Student: The target is aminopeptidase N from Gammaproteobacteria, possibly just one domain of it. Its sequence is: MQKKDKEKVFGGDWTEEQFREFMLVESYDGTDKDFISGIRAYRHMLPETFAQFVAQFKAEGHNLSAADLEGKTLVQTLASHAQGVEYAEILKAAGAQ

The binder is a nanobody that starts as: EVQLVESGGGLVQPGGSLTLSCAASGSTFDIDEMAWYRQAPGKKRELVAGITKSGFAFYMDSVKGRFTISRDNAKNSVYLQMNSLRAEDTAVYYCAAERIGSTSLDYDYWGQGTLVTVSS

Predicted structure:
Amino acid sequence: MQKKDKEKVFGGDWTEEQFREFMLVESYDGTDKDFISGIRAYRHMLPETFAQFVAQFKAEGHNLSAADLEGKTLVQTLASHAQGVEYAEILKAAGAQ
Amino acid sequence: EVQLVESGGGLVQPGGSLTLSCAASGSTFDIDEMAWYRQAPGKKRELVAGITKSGFAFYMDSVKGRFTISRDNAKNSVYLQMNSLRAEDTAVYYCAAERIGSTSLDYDYWGQGTLVTVSS
Repeated sequence: MQKKDKEKVFGGDWTEEQFREFMLVESYDGTDKDFISGIRAYRHMLPETFAQFVAQFKAEGHNLSAADLEGKTLVQTLASHAQGVEYAEILKAAGAQ
Repeated sequence: EVQLVESGGGLVQPGGSLTLSCAASGSTFDIDEMAWYRQAPGKKRELVAGITKSGFAFYMDSVKGRFTISRDNAKNSVYLQMNSLRAEDTAVYYCAAERIGSTSLDYDYWGQGTLVTVSS
């Protein structure tokens, strides 16, 4: 049984293992897993936590410019969502297109 | 189709406890994450706690140590044990679920909500 730390929840400093949990996604329709992970992170994280996620995501070699089956990138998708503008800016600052 | 039905809401005194339940029914095979949200009058709906299919649980800061989310995958149900309740926890609590590999910006399924009132 894994011993849990106090910082296993939203809004704090997450561990590398906790961020990787959000990268363990499935794609059943061929959508890029990096896109799915980014959307999942957006739904669950405050902006400051998302910034930490994005930094690790990039450092582990994932594609910040991943796109859905229609070719819309994470930046394009989040920028069109009312709460997503700040998150899109975080992605762009890390080098996403 | 998936339907989510919450139960367990009610009136409770500060410091009290409640257990919320959410049962998923219908085509539940592809349900991955389940979560609890809440919305107090005049406030935005906020994520309270979530739990993945693998059992990884996460919580908003203000409820850490007081609330525990759990799930029974065989029953397609999620539970929120709420202890040490405070007036600020008063809200309508909603169950939400997402399908495996969802790319939706919102959760795929939402319940109708159950009211929790914490008042002395």

Numbering runs sequentially along each chain, with no antibody scheme. What is the site like?

Tutor: It is mostly helical, with flanking loops. The target offers charged side chains such as E21, R40 and R43, the histidine H44, and nonpolar surface at F22, F35, I39 and Y42. The binder meets it with all three CDR loops and some framework. Every structure and outcome here is computed, so statements about binding describe predicted interface quality without experimental support.

Student: What happens in the first round, with E33M/E98D/L105G?

Tutor: Predicted binding is improved, and this becomes the template for further substitutions. In CDR1, M33 gives up the glutamate's hydrogen bond to target H44 and lies against target F22, R40 and H44. In CDR3, D98 keeps the salt bridge to target R43 and adds packing there, while G105 loses the leucine's close fit against target I39, Y42, T77 and H81. This round alone cannot say which substitution helps.

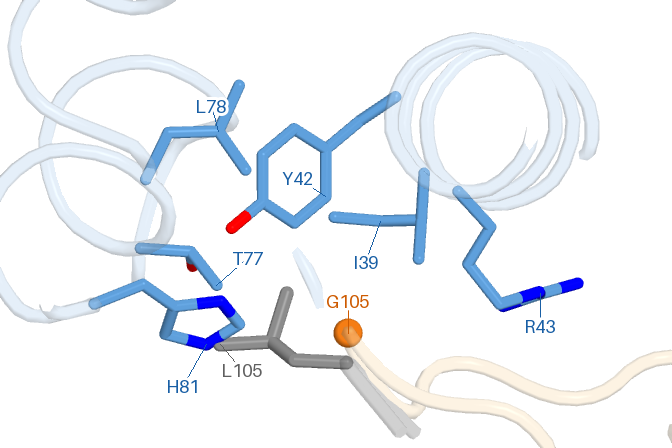
L105G is shown with the old side chain gray, the new residue orange, and target I39, Y42, R43, T77, L78 and H81 blue. Dashes in these pictures mark polar contacts in a single prediction; only those that persist from model to model count as bonds in the text.

Student: What about T52R in CDR2?

Tutor: It ranks far lower, so the template stays. Binder T52 rests against target E21, but with arginine no reliable binding arrangement emerges. The long side chain may be hard to accommodate, though there are no dependable contacts to show it.

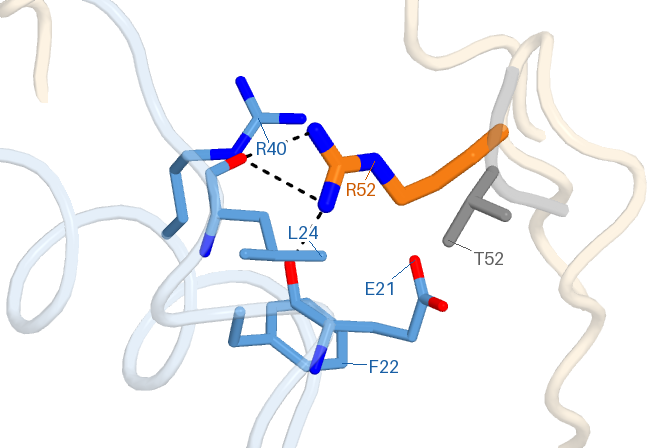
T52R is shown with target E21, F22, L24 and R40.

Student: And F29N in CDR1?

Tutor: Predicted binding is essentially unchanged, and F29 stays. The phenylalanine has no consistent target contact, and asparagine only grazes target Y28. A backbone hydrogen bond appears between binder G101 and target E26 without evident benefit.

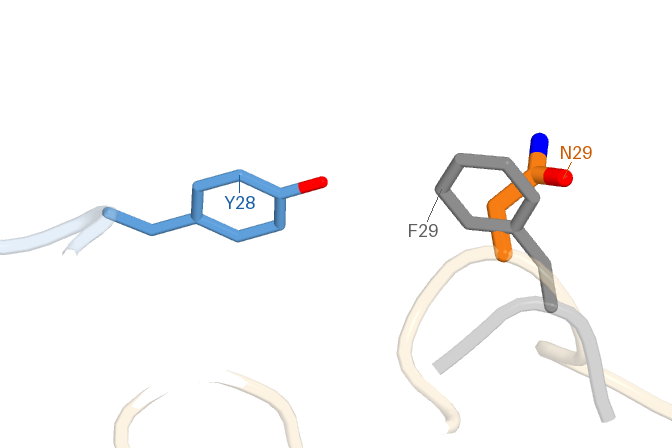
F29N is shown with target Y28.

Student: What does the reversal G105L do?

Tutor: It is predicted to strengthen binding and joins the template. Where glycine only skims the surface, leucine again nestles against target I39, Y42, T77 and H81, probably burying nonpolar area. The earlier gain therefore seems to come from E33M/E98D, despite the glycine.

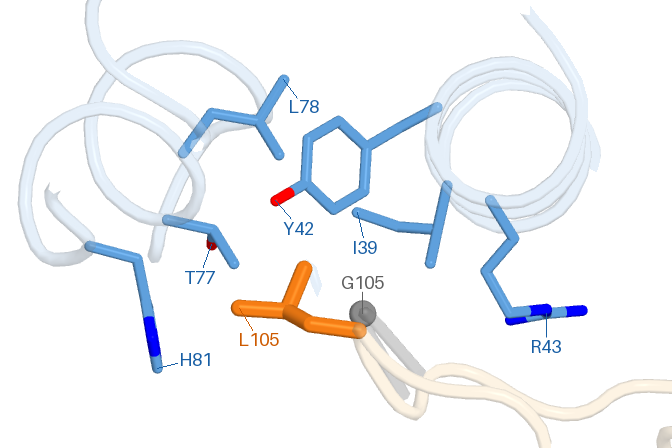
G105L is shown among target I39, Y42, R43, T77, L78 and H81.

Student: How does S102E in CDR3 fare?

Tutor: The modelled interaction gets much weaker, so it is dropped. Serine lightly touches target I36 and R43. Glutamate brushes target I39 and R43 without forming a salt bridge, the binder shifts, and its M33 leaves target R40. A nearby opposite charge does not guarantee a useful pairing.

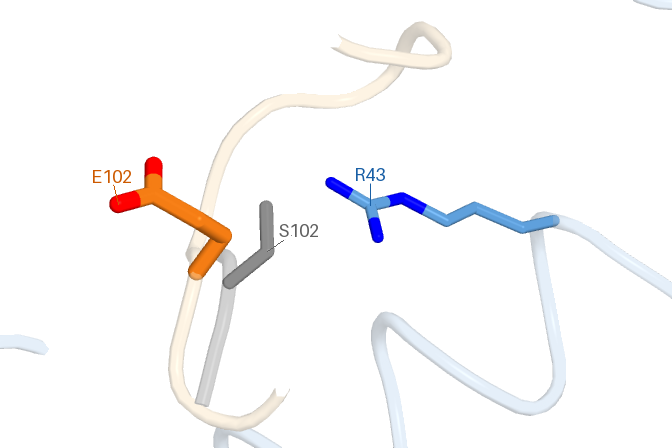
S102E is shown beside target R43.

Student: What comes of F58N in CDR2?

Tutor: It ranks about the same, and the template keeps F58. The ring's packing against target F10, W14 and H44 gives way to a hydrogen bond with the H44 backbone. The binder moves, bringing its Y59 against target F10 and its K64 against target G11, which may compensate.

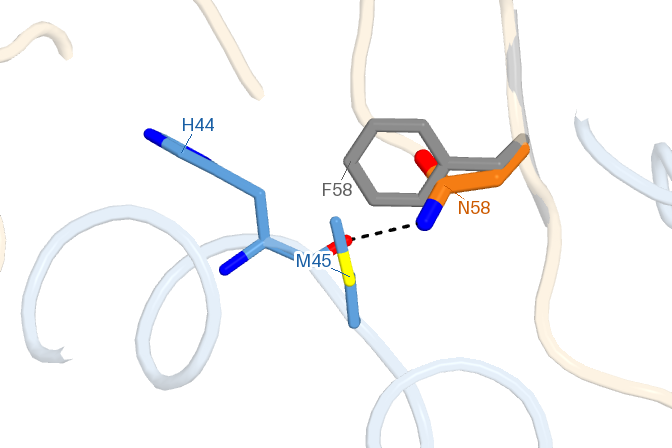
F58N is shown with target H44 and M45, the old binder superimposed on the new pose.

Student: And S54E, in the same loop?

Tutor: Predicted binding is reduced, so S54 stays. Serine hydrogen-bonds to target E21, whereas glutamate makes only glancing contact with target E21 and R40. Replacing a hydrogen-bond donor with an acid beside another acid is the likely cost.

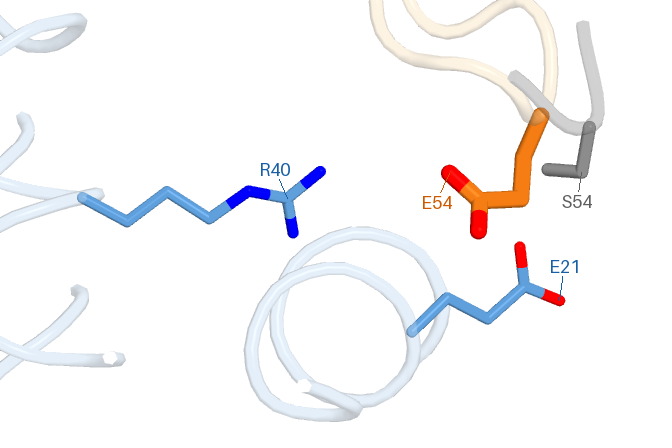
S54E is shown with target E21 and R40.

Student: What about M33E/T52R/R99Y?

Tutor: It is strongly disfavored by the calculation and is not kept. Binder E33 trades methionine's packing on target F22 and R40 for a salt bridge to R40 and a hydrogen bond to target H44. Binder R52, replacing a lightly touching threonine, forms a salt bridge with target E21 and hydrogen bonds to the target backbone at E21 and L24, but sits near the target's positive R40. Binder position 99 makes no lasting contact either way. Since T52R also ranks far lower alone, it is the main suspect, perhaps through charge repulsion.

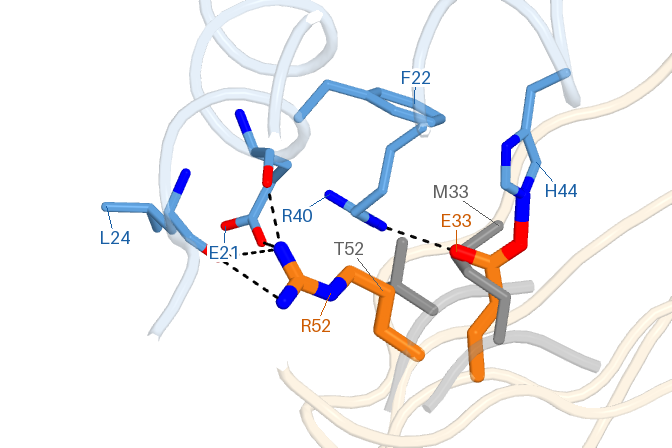
M33E/T52R is shown with target E21, F22, L24, R40 and H44.

Student: How does I100Y in CDR3 do?

Tutor: It is predicted to weaken binding, so I100 remains. Isoleucine lies against target E26 and Y28, while tyrosine keeps only Y28. The binder shifts and its M33 loses target R40, suggesting that the larger ring fits poorly.

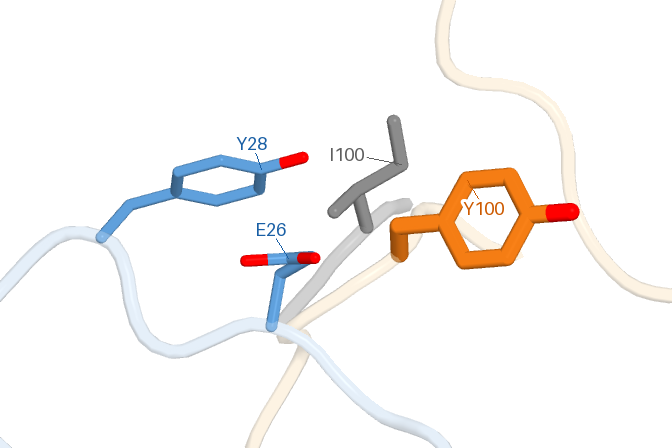
I100Y is shown beside target E26 and Y28.

Student: And D32I/G101M/L105I?

Tutor: It ranks lower, leaving the template as it is. In CDR1, I32 replaces a salt bridge to target R40 with simple packing. Binder M101 settles against target E26 and Y28, where glycine offered little, but binder I105 loses the leucine's whole patch. The pose changes, and binder T103 leaves target F35. The loss at 105 fits the earlier preference for leucine, though no substitution is isolated here.

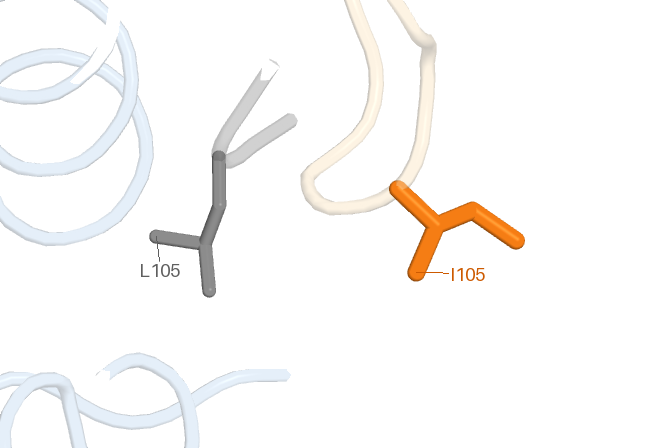
L105I is shown with the old binder superimposed on the new pose and no target residue near enough to draw.

Student: What does D98H do?

Tutor: Predicted binding is sharply reduced, and D98 is retained. Histidine still rests against target R43, but the salt bridge disappears, as does binder M33's packing on target R40. Histidine is mostly neutral, so the negative charge seems to matter here.

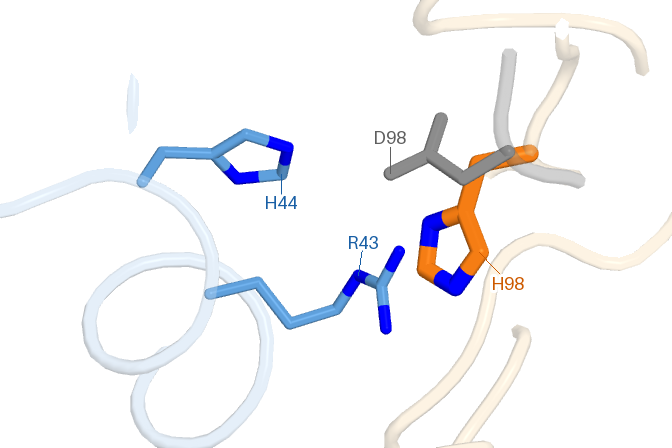
D98H is shown with target R43 and H44.

Student: What about M33D?

Tutor: The modelled interaction gets stronger, making this the new template. Aspartate gives up methionine's contact with target F22 but forms a salt bridge to target R40 and a hydrogen bond to target H44. Binder D32 loses its own bridge to that arginine, while binder T52 gains a hydrogen bond to target E21 and packing on target E21 and F22. A short polar side chain appears to suit these polar partners.

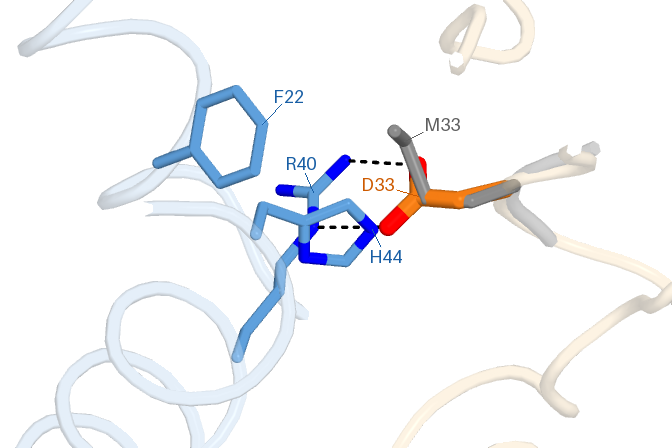
M33D is shown with target F22, R40 and H44.

Student: How does D30K/D98E/I100V fare?

Tutor: It ranks far lower and is discarded. Binder position 30 has no stable target contact before or after. Binder E98 keeps the salt bridge to target R43 but no longer packs against it, and binder V100 meets target E26 and Y28 as isoleucine does. These small differences do not explain so large a drop.

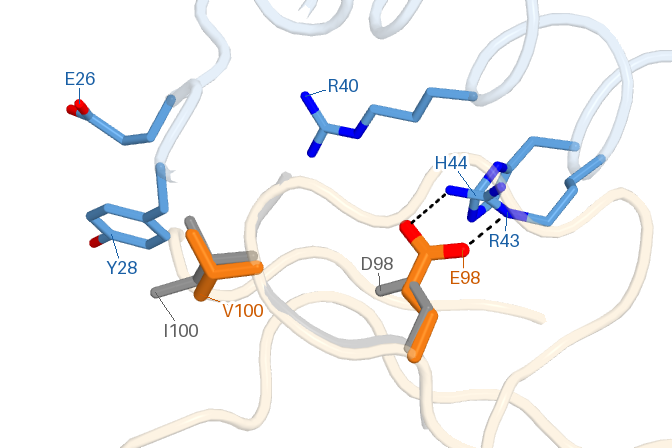
D98E/I100V is shown with target E26, Y28, R40, R43 and H44.

Student: And D33I/I100F/T103Q?

Tutor: This is predicted to weaken binding greatly, so the template stands. Binder I33 lies against target F22 and H44 but cannot make aspartate's polar bonds. Binder F100 loses target E26 and scarcely reaches Y28, while binder Q103 swaps target F35 for hydrogen bonds to target D29 and T31. The pose also moves, and any of these substitutions could contribute.

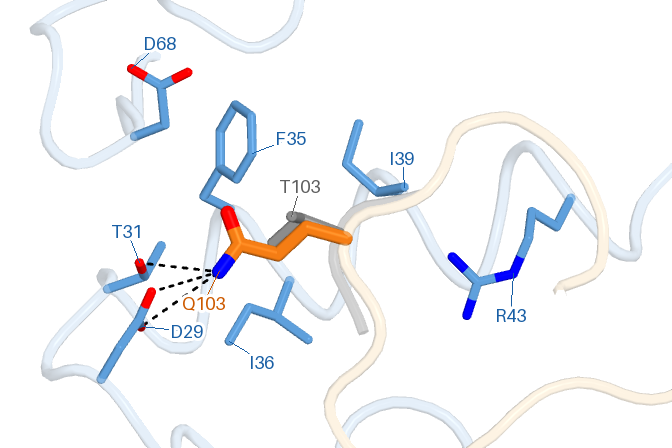
T103Q is shown with target D29, T31, F35, I36, I39, R43 and D68.

Student: What happens with D33N?

Tutor: Predicted binding is about the same, so D33 stays. Asparagine hydrogen-bonds to target R40 and still lies against target H44, though without the hydrogen bond there. Binder D32 regains its salt bridge to target R40, which may be why the charge at 33 is dispensable.

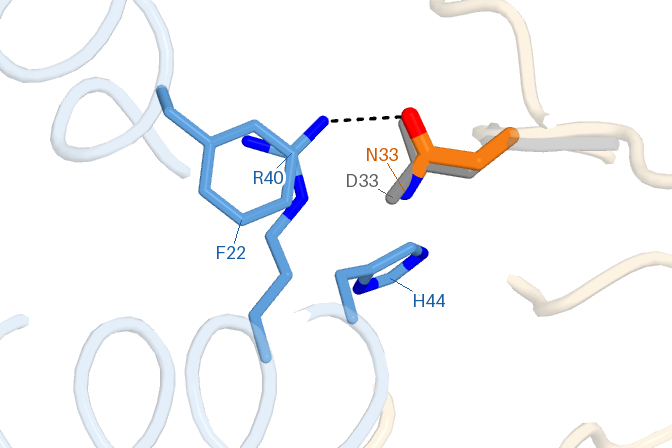
D33N is shown with target F22, R40 and H44.

Student: And A57N in CDR2?

Tutor: It ranks level with the template and is not adopted. Alanine makes no regular target contact and asparagine only grazes target Q18, so this position seems peripheral.

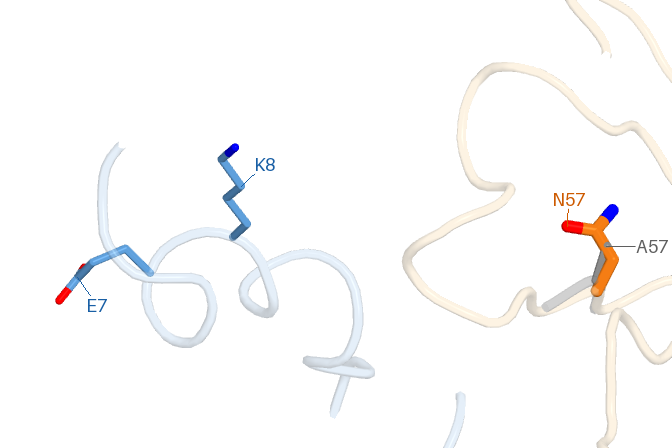
A57N is shown with target E7 and K8.

Student: Which design is best overall?

Tutor: The one carrying E33D/E98D relative to the start, with L105 restored. It ranks far higher than the starting design, although its predicted interface is only moderately confident. Its sequence is: EVQLVESGGGLVQPGGSLTLSCAASGSTFDIDDMAWYRQAPGKKRELVAGITKSGFAFYMDSVKGRFTISRDNAKNSVYLQMNSLRAEDTAVYYCAADRIGSTSLDYDYWGQGTLVTVSS

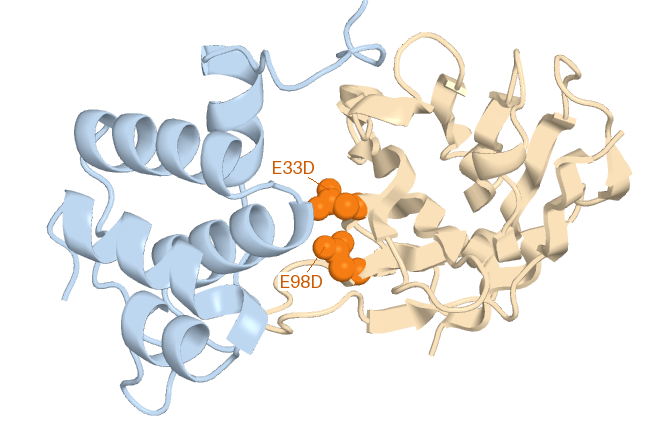
The whole final complex is shown with the target pale blue, the binder pale orange and the E33D/E98D side chains as orange spheres.

Student: So what does this target want from a binder?

Tutor: The predictions favor short polar side chains facing its arginines: aspartate at binder 98 for target R43, and aspartate or asparagine at binder 33 for target R40 and H44. They favor leucine at binder 105 against target I39, Y42, T77 and H81, and isoleucine over tyrosine at binder 100 beside target E26 and Y28. Near target E21, they prefer the binder's small hydroxyl-bearing T52 and S54. Binder F56, T103, S104 and Y107 also make contacts but are never varied alone, while binder F58 tolerates asparagine.

On the binder, the predictions disfavor arginine at 52, glutamate at 54 or 102, histidine at 98 and glycine at 105. Added charge seems to help only where the side chain fits and reaches its partner without meeting a like charge.